# Fitting a helical minibinder to a bacterial ABM domain

The site on this bacterial ABM domain-containing protein mixes aromatic and aliphatic side chains with polar and charged ones. A binder has to cover the greasy surface without leaving buried polar groups short of partners.

Target sequence: MTVFTKTPDQTFFDKHPYAQTPEPPYYAVIFSNQNSGLDPDDYGVTATAMEELAATQDGYLGIESTRNSEGYAITVSYWRDLDAIKNWKQNVDHTVARNKGRDTWYQSYYLRVAKVEKAYCFEQD

Starting 65-residue minibinder: MSEEMRKLILETLEEIKEEAEKSKNPNYKRMVIQTASKIQELANKGATQSQLQPLLDLLMIIILS

Folding the sequences together gives this model.
Amino acid sequence: MTVFTKTPDQTFFDKHPYAQTPEPPYYAVIFSNQNSGLDPDDYGVTATAMEELAATQDGYLGIESTRNSEGYAITVSYWRDLDAIKNWKQNVDHTVARNKGRDTWYQSYYLRVAKVEKAYCFEQD
Amino acid sequence: MSEEMRKLILETLEEIKEEAEKSKNPNYKRMVIQTASKIQELANKGATQSQLQPLLDLLMIIILS
């Protein structure tokens, strides 16, 4: 077993489902949420859609998501800078979107915005 | 997923898109409409709620951030 840290390369990203983020700094929006339980056998389809959306989304760097059988999830999206996040909130009435999303899909959620200042990877040999 | 849940998802996304169309913020409008439209496309092609949920999370991140 090799115990060291390094900067990920494309070979590392090709083997793992991690978002292919650039060298820091960048920002993460951490969206912890609870919904009703979902069938855990559903896989794969949304990854292609995320890649297609990423090609058209200025400032979007990727996403990682996992949800357990009880419906608890952590979804983290990655963004080049804080202004990319803020720009879509200015002068926007979100009332319908916020209320409908909240009431239709979630029992609860907790959203946090963080700056990523350091990143490194590790892989067993 | 049930046909009733599929209909609810599609209708809710349409309401969200209608609100976003009124926005004077072109980045918000584009991001919401593109993401919501992709979710609707996948739902119409038979994606389950589990397969759609990461995209629904992304849409909510855009709306809430």
């Amino acid at each position: 077993m090799t115990v060291f840290t390094k900067t990920p390369d494309q070979t590392f990203f090709d083997k793992h489902p991690y978002a292919q983020t650039p060298e820091p700094p960048y920002y993460a929006v951490i969206f912890s949420n609870q919904n009703s339980g979902l069938d855990p056998d559903d896989y794969g389809v949304t990854a292609t859609a995320m890649e297609e959306l990423a090609a058209t989304q200025d400032g979007y760097l990727g996403i990682e998501s996992t949800r357990n059988s009880e419906g608890y999830a952590i979804t983290v999206s990655y963004w080049r800078d804080l202004d990319a996040i803020k720009n879509w909130k200015q002068n926007v009435d979100h009332t319908v979107a916020r209320n409908k999303g909240r009431d239709t899909w979630y029992q609860s959620y907790y959203l946090r915005v963080a700056k990523v200042e350091k990143a490194y990877c590790f892989e067993q040999d | 997923m049930s046909e009733e849940m599929r209909k609810l998802i599609l209708e809710t996304l349409e309401e969200i898109k209608e609100e976003a169309e009124k926005s004077k913020n072109p980045n918000y409008k584009r991001m919401v409409i593109q993401t919501a439209s992709k979710i609707q496309e996948l739902a119409n092609k038979g994606a389950t709620q589990s397969q759609l949920q990461p995209l629904l999370d992304l849409l909510m991140i855009i709306i809430l951030s």

All structures here are predictions, and every effect on binding is computed from them rather than measured. Each mutant is built on the running best, initially the starting design, and compared with it.

## The aromatic patch and the target's strands

With Q53->D/M60->Q, predicted binding is essentially unchanged. Binder D53 keeps the hydrogen bond to target N35 and adds a salt bridge to target R67, while Q60 loses methionine's contacts with target G101 and W105. A gain may be offsetting a loss. Neither replacement is kept.

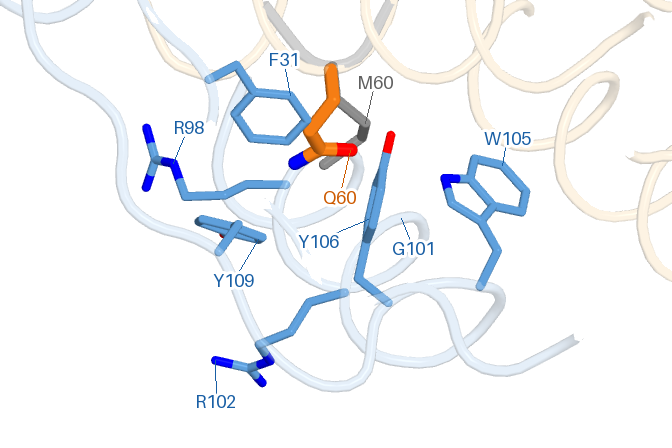
M60->Q near target F31, W105 and Y106, with the old side chain gray, the new one orange and target residues blue. Throughout, dashed lines are the polar contacts of just the one model drawn; some don't hold up in repeat predictions, and the text doesn't count them.

K24->Y/L42->V is computed to be neutral and is set aside. Binder loop position 24 has no lasting contact as either residue, and position 42 in helix 2 only grazes target A49 before and after.

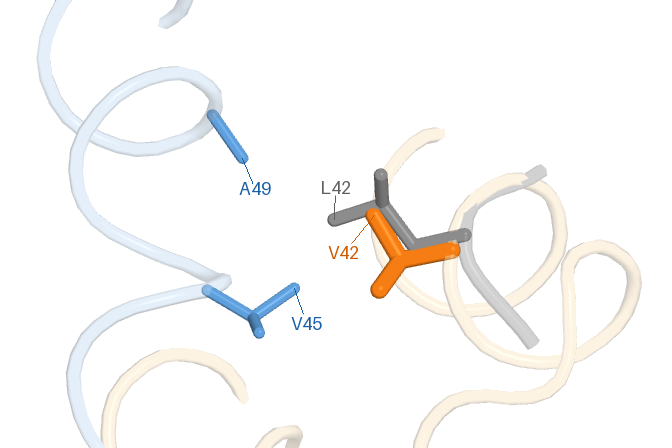
L42->V beside target V45 and A49.

R30->H/D57->M is predicted to diminish binding greatly. In the running best, binder R30 only skims the target, but D57 in helix 3 hydrogen-bonds to target N33, T75 and Y106 and pairs with target R67. Methionine cannot sustain that network, the likelier cause, though the mutant yields no reliable complex to inspect.

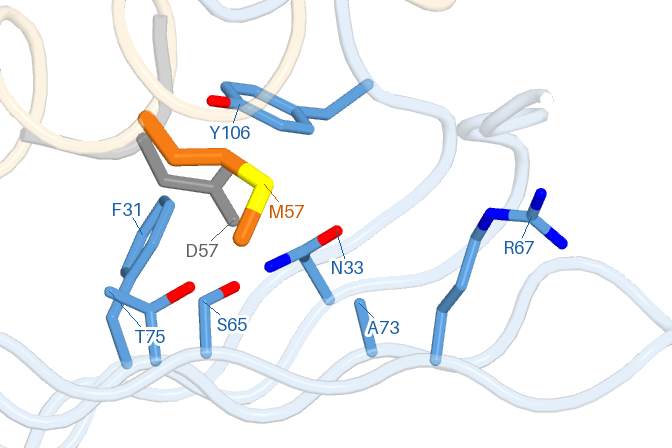
D57->M among target N33, R67, T75 and Y106.

M31->Y/L58->F leaves predicted binding about level. Binder F58 keeps leucine's contacts and also reaches target M50, Q57, S77 and W79. Binder Y31 gives up target W79 and W88 but hydrogen-bonds to the backbone of target D58. The larger rings bring no net benefit and are dropped.

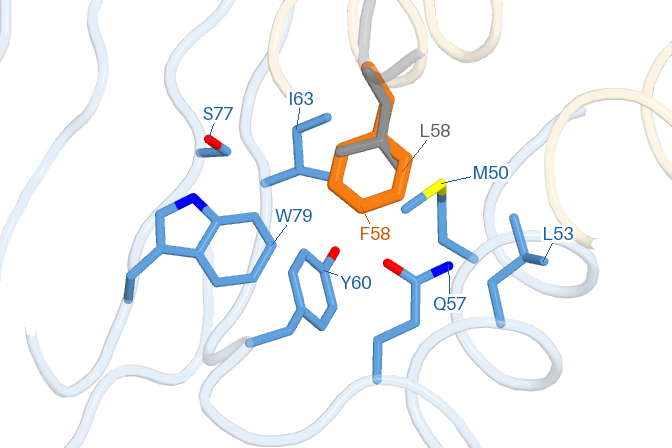
L58->F amid target M50, Y60, I63 and W79.

## Helices 1 and 3 around target W105 and R67

I9->L/S50->N makes little difference in silico, so the starting design stands. Binder L9 settles against target W105, which isoleucine only brushes, while N50 loses serine's close fit with target L38 and D42 and its hydrogen bond to the target D39 backbone.

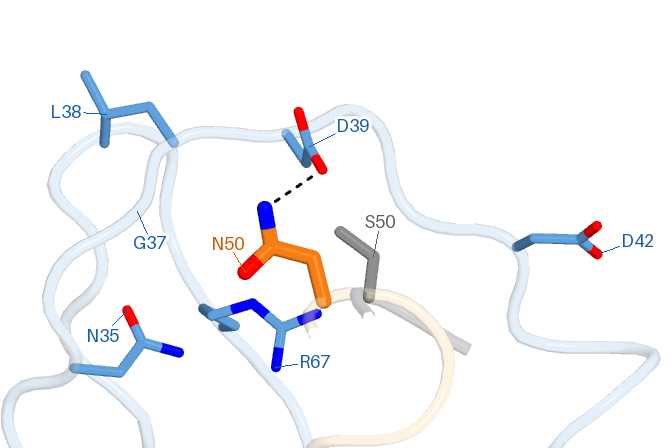
S50->N beside target L38, D39 and D42.

E19->D/Q53->M is predicted to boost binding and becomes the running best. In helix 1, the shorter D19 still meets target V96 but loses glutamate's hydrogen bonds to the neighboring target backbone. Binder M53 trades a hydrogen bond to target N35 for packing along target N35, R67 and Y106. That nonpolar cover may outweigh the lost bonds, although the two replacements are not separated.

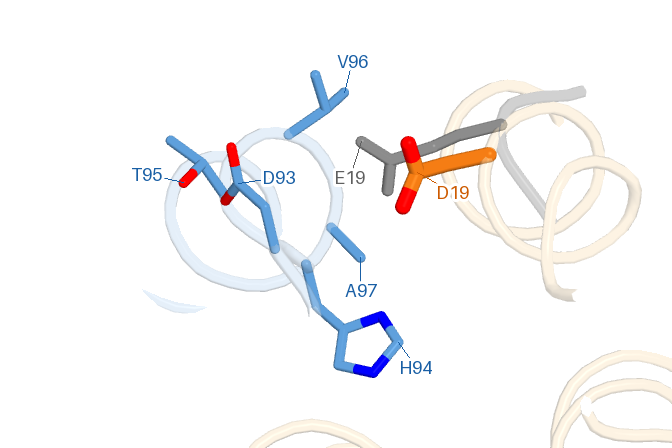
E19->D near target H94, T95, V96 and A97.

M31->A/D57->F underperforms severely in silico, and the binder cannot be placed with confidence. Alanine removes most of a side chain that lies against target Q57 and W79. Phenylalanine offers nothing to the polar partners of binder D57. Either loss could contribute.

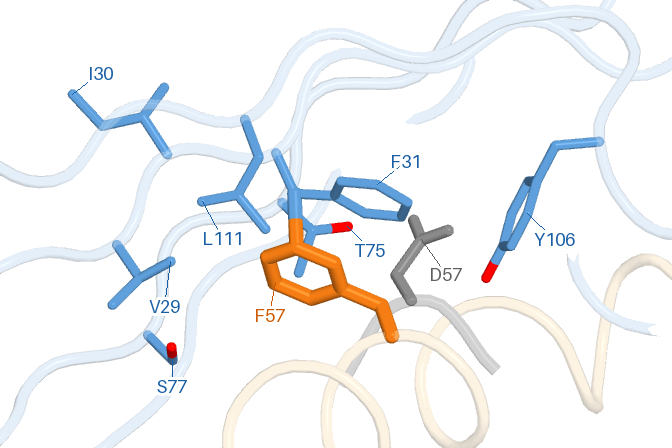
D57->F with target F31, T75 and Y106.

T12->S/L59->H is expected to hurt binding. Binder S12 stays against target K100 and W105 but loses threonine's packing and hydrogen bond with target T104, and binder I16 slips off target W105. Position 59 has no persistent contact either way. Threonine's methyl may help seat helix 1, or histidine may disturb the binder's own fold.

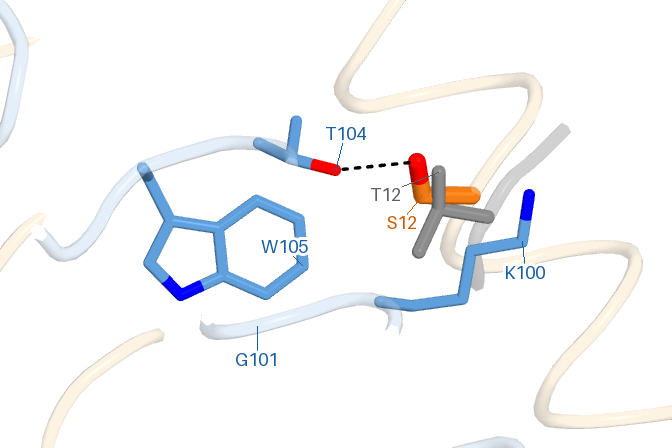
T12->S beside target K100, T104 and W105.

For I9->T/T48->S, predicted binding is improved, and both replacements carry forward. Binder T9 rests on target W105 and hydrogen-bonds to it, where isoleucine makes only glancing contact. Binder loop position 48 goes from no regular contact to grazing target D39, so T9 seems the likelier contributor.

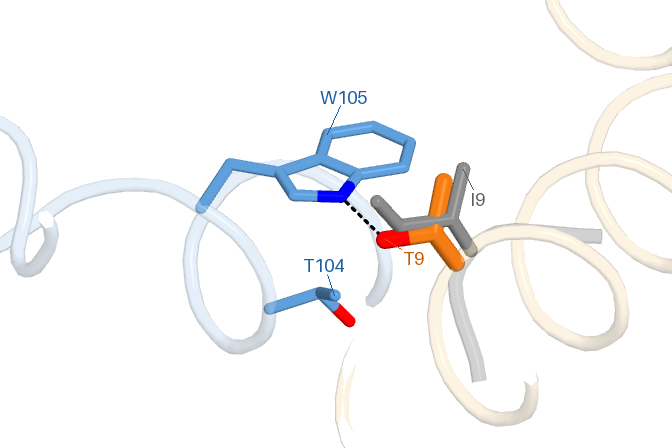
I9->T next to target T104 and W105.

M5->R/L56->I outperforms the running best in silico and takes its place. Binder I56 retains target W105 and adds target Y106, suggesting that its branched shape suits this aromatic pair. Binder position 5 merely shifts its faint contact from target T104 to G37, so the contacts reveal no clear role for arginine.

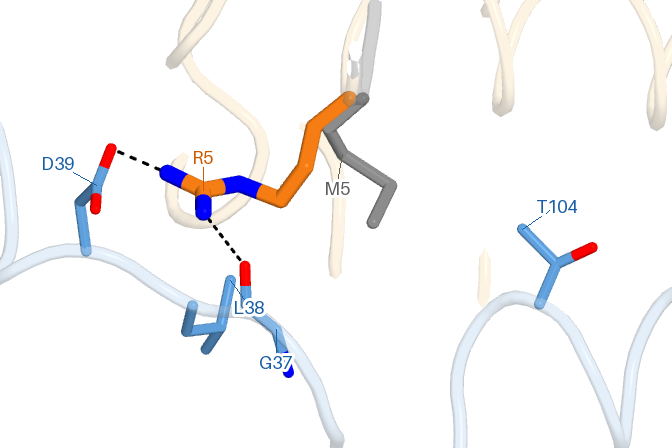
M5->R near target G37, L38 and T104.

S23->F/D57->M is computed to be strongly unfavorable. Binder F23 gains packing against target V92 and H94. Binder M57 still fits against target F31 and T75 and reaches target Y43, but aspartate's hydrogen bonds and salt bridge are gone. Every mutant lacking D57 fares much worse, whatever the accompanying replacement, which points to a need for its polar chemistry.

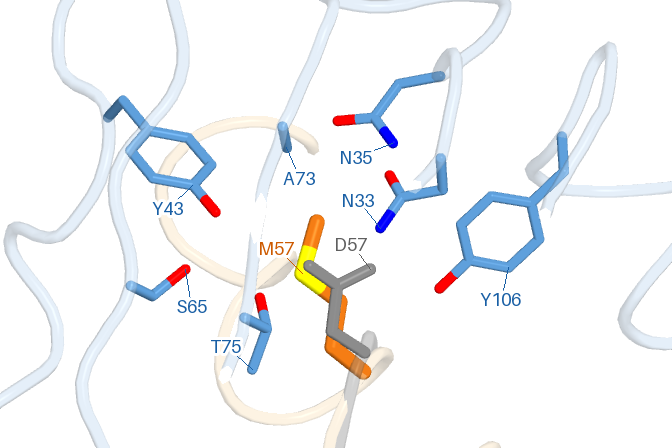
D57->M with target N33, Y43, T75 and Y106.

After T9->W/T35->F, predicted binding is roughly unchanged, and the running best stays. Binder W9 touches target W105 without threonine's hydrogen bond, while F35 in helix 2 sits more firmly on target L53 and Q57. Binder I56 also loses target Y106, so gains and losses may cancel.

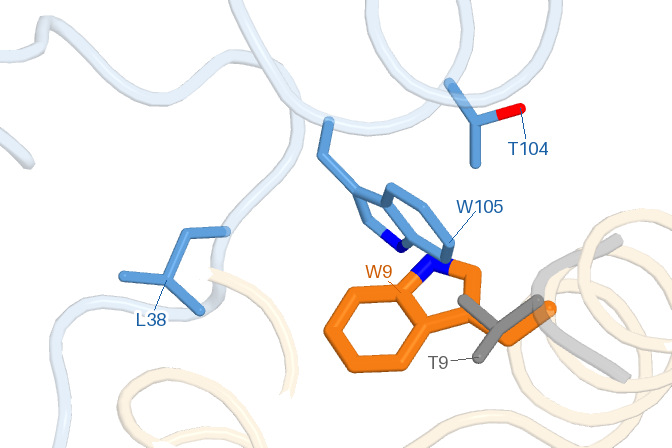
T9->W beside target L38, T104 and W105.

## Along helix 3 and the target's loops

R5->M/S50->K is predicted to diminish binding. Binder M5, like arginine, has only marginal contact. Binder K50 leans on target D41 in place of serine's light touches along that acidic loop, but forms no salt bridge, and binder Q51 loses target D42. The contacts do not settle which replacement is responsible.

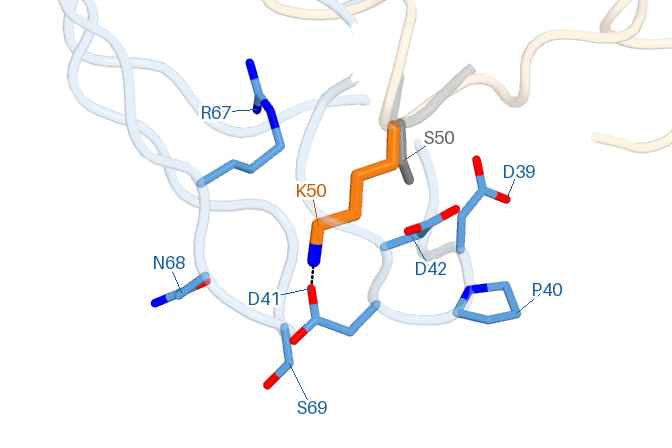
S50->K near target D39, D41, D42 and R67.

Predicted binding is reduced with D19->G/S65->N. Binder G19 loses aspartate's contact with target A97, and the binder's terminal residue exchanges packing against target I85 for a backbone-to-backbone hydrogen bond with target N87. Glycine may also loosen helix 1.

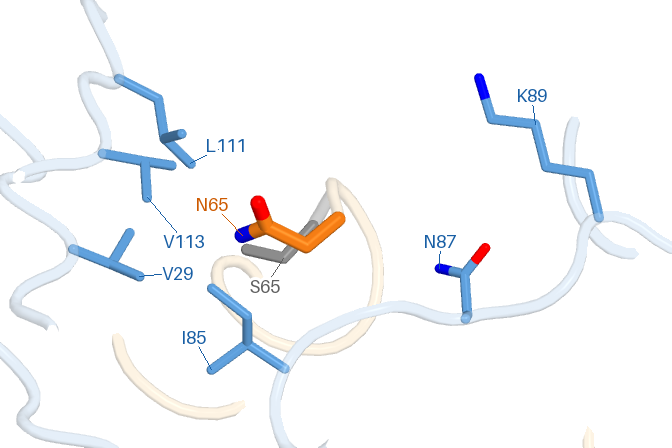
S65->N beside target I85 and N87.

S50->Y/I63->M is computed to be favorable and becomes the running best. Where serine only skims the loop, binder Y50 spreads across target L38, D42, G44 and R67 and hydrogen-bonds to that arginine's backbone. Binder M63 keeps target A97 and R98 and adds a backbone hydrogen bond to the latter. A broad ring plausibly fills this area better than serine, asparagine or lysine, though M63 may share the credit.

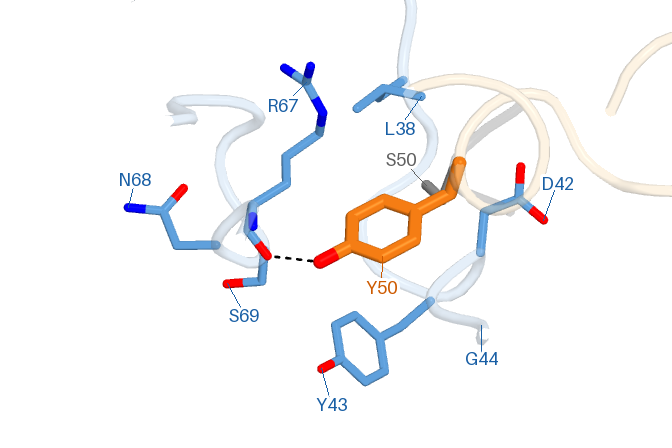
S50->Y among target L38, D42, G44 and R67.

R5->M/I56->M is expected to hurt binding substantially. In the running best, binder R5 now hydrogen-bonds to the backbone of target T104, and M5 loses that bond. Binder M56 keeps target W105 but exchanges packing against target Y106 for a backbone hydrogen bond. Farther away, binder Y28 loses target W88, and binder R30 its salt bridge to target D58. Both mutants restoring M5 underperform, hinting that arginine matters without isolating it.

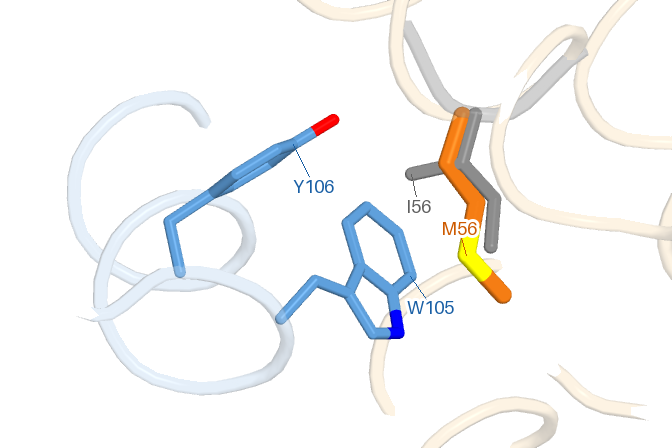
I56->M beside target W105 and Y106.

## The whole interface

The overall best design carries M5->R/I9->T/E19->D/T48->S/S50->Y/Q53->M/L56->I/I63->M. It far outperforms the start in silico, and its interface is predicted with confidence.

Final sequence: MSEERRKLTLETLEEIKEDAEKSKNPNYKRMVIQTASKIQELANKGASQYQLMPLIDLLMIIMLS

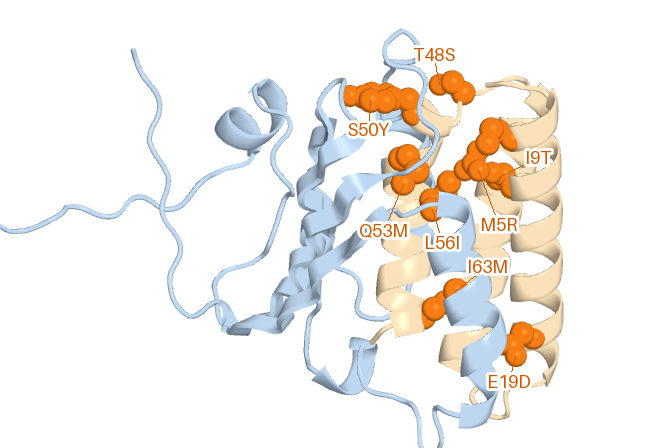
The final complex, with the target pale blue, the binder pale orange and side chains that differ from the start as orange spheres.

The predictions favor a polar anchor within a largely hydrophobic helix 3. Binder D57 satisfies target N33, R67, T75 and Y106. Around it, binder M53, I56, M60, I61 and L64 provide nonpolar cover for a surface that includes target F31, W105 and Y106. Toward the helix ends, the favored pair is tyrosine at 50, offering a ring and a hydrogen bond, and methionine at 63.

In helix 1, the models favor threonines at 9 and 12, which combine packing with hydrogen bonds to target W105 and T104, flanked by binder R5 and D19. Helix 2 contributes aromatic Y28 against target W88, nonpolar M31 against target W79, and basic R30 and K38 opposite target D58 and E52.

Above all, the predictions argue against a hydrophobic residue at binder position 57. More tentatively, since replacements come in pairs, they disfavor trimming T12 to serine or D19 to glycine, lysine at 50, and methionine at 5 or 56. Mutants with extra aromatic bulk at 31 and 58, or at 9 and 35, bring no net predicted gain.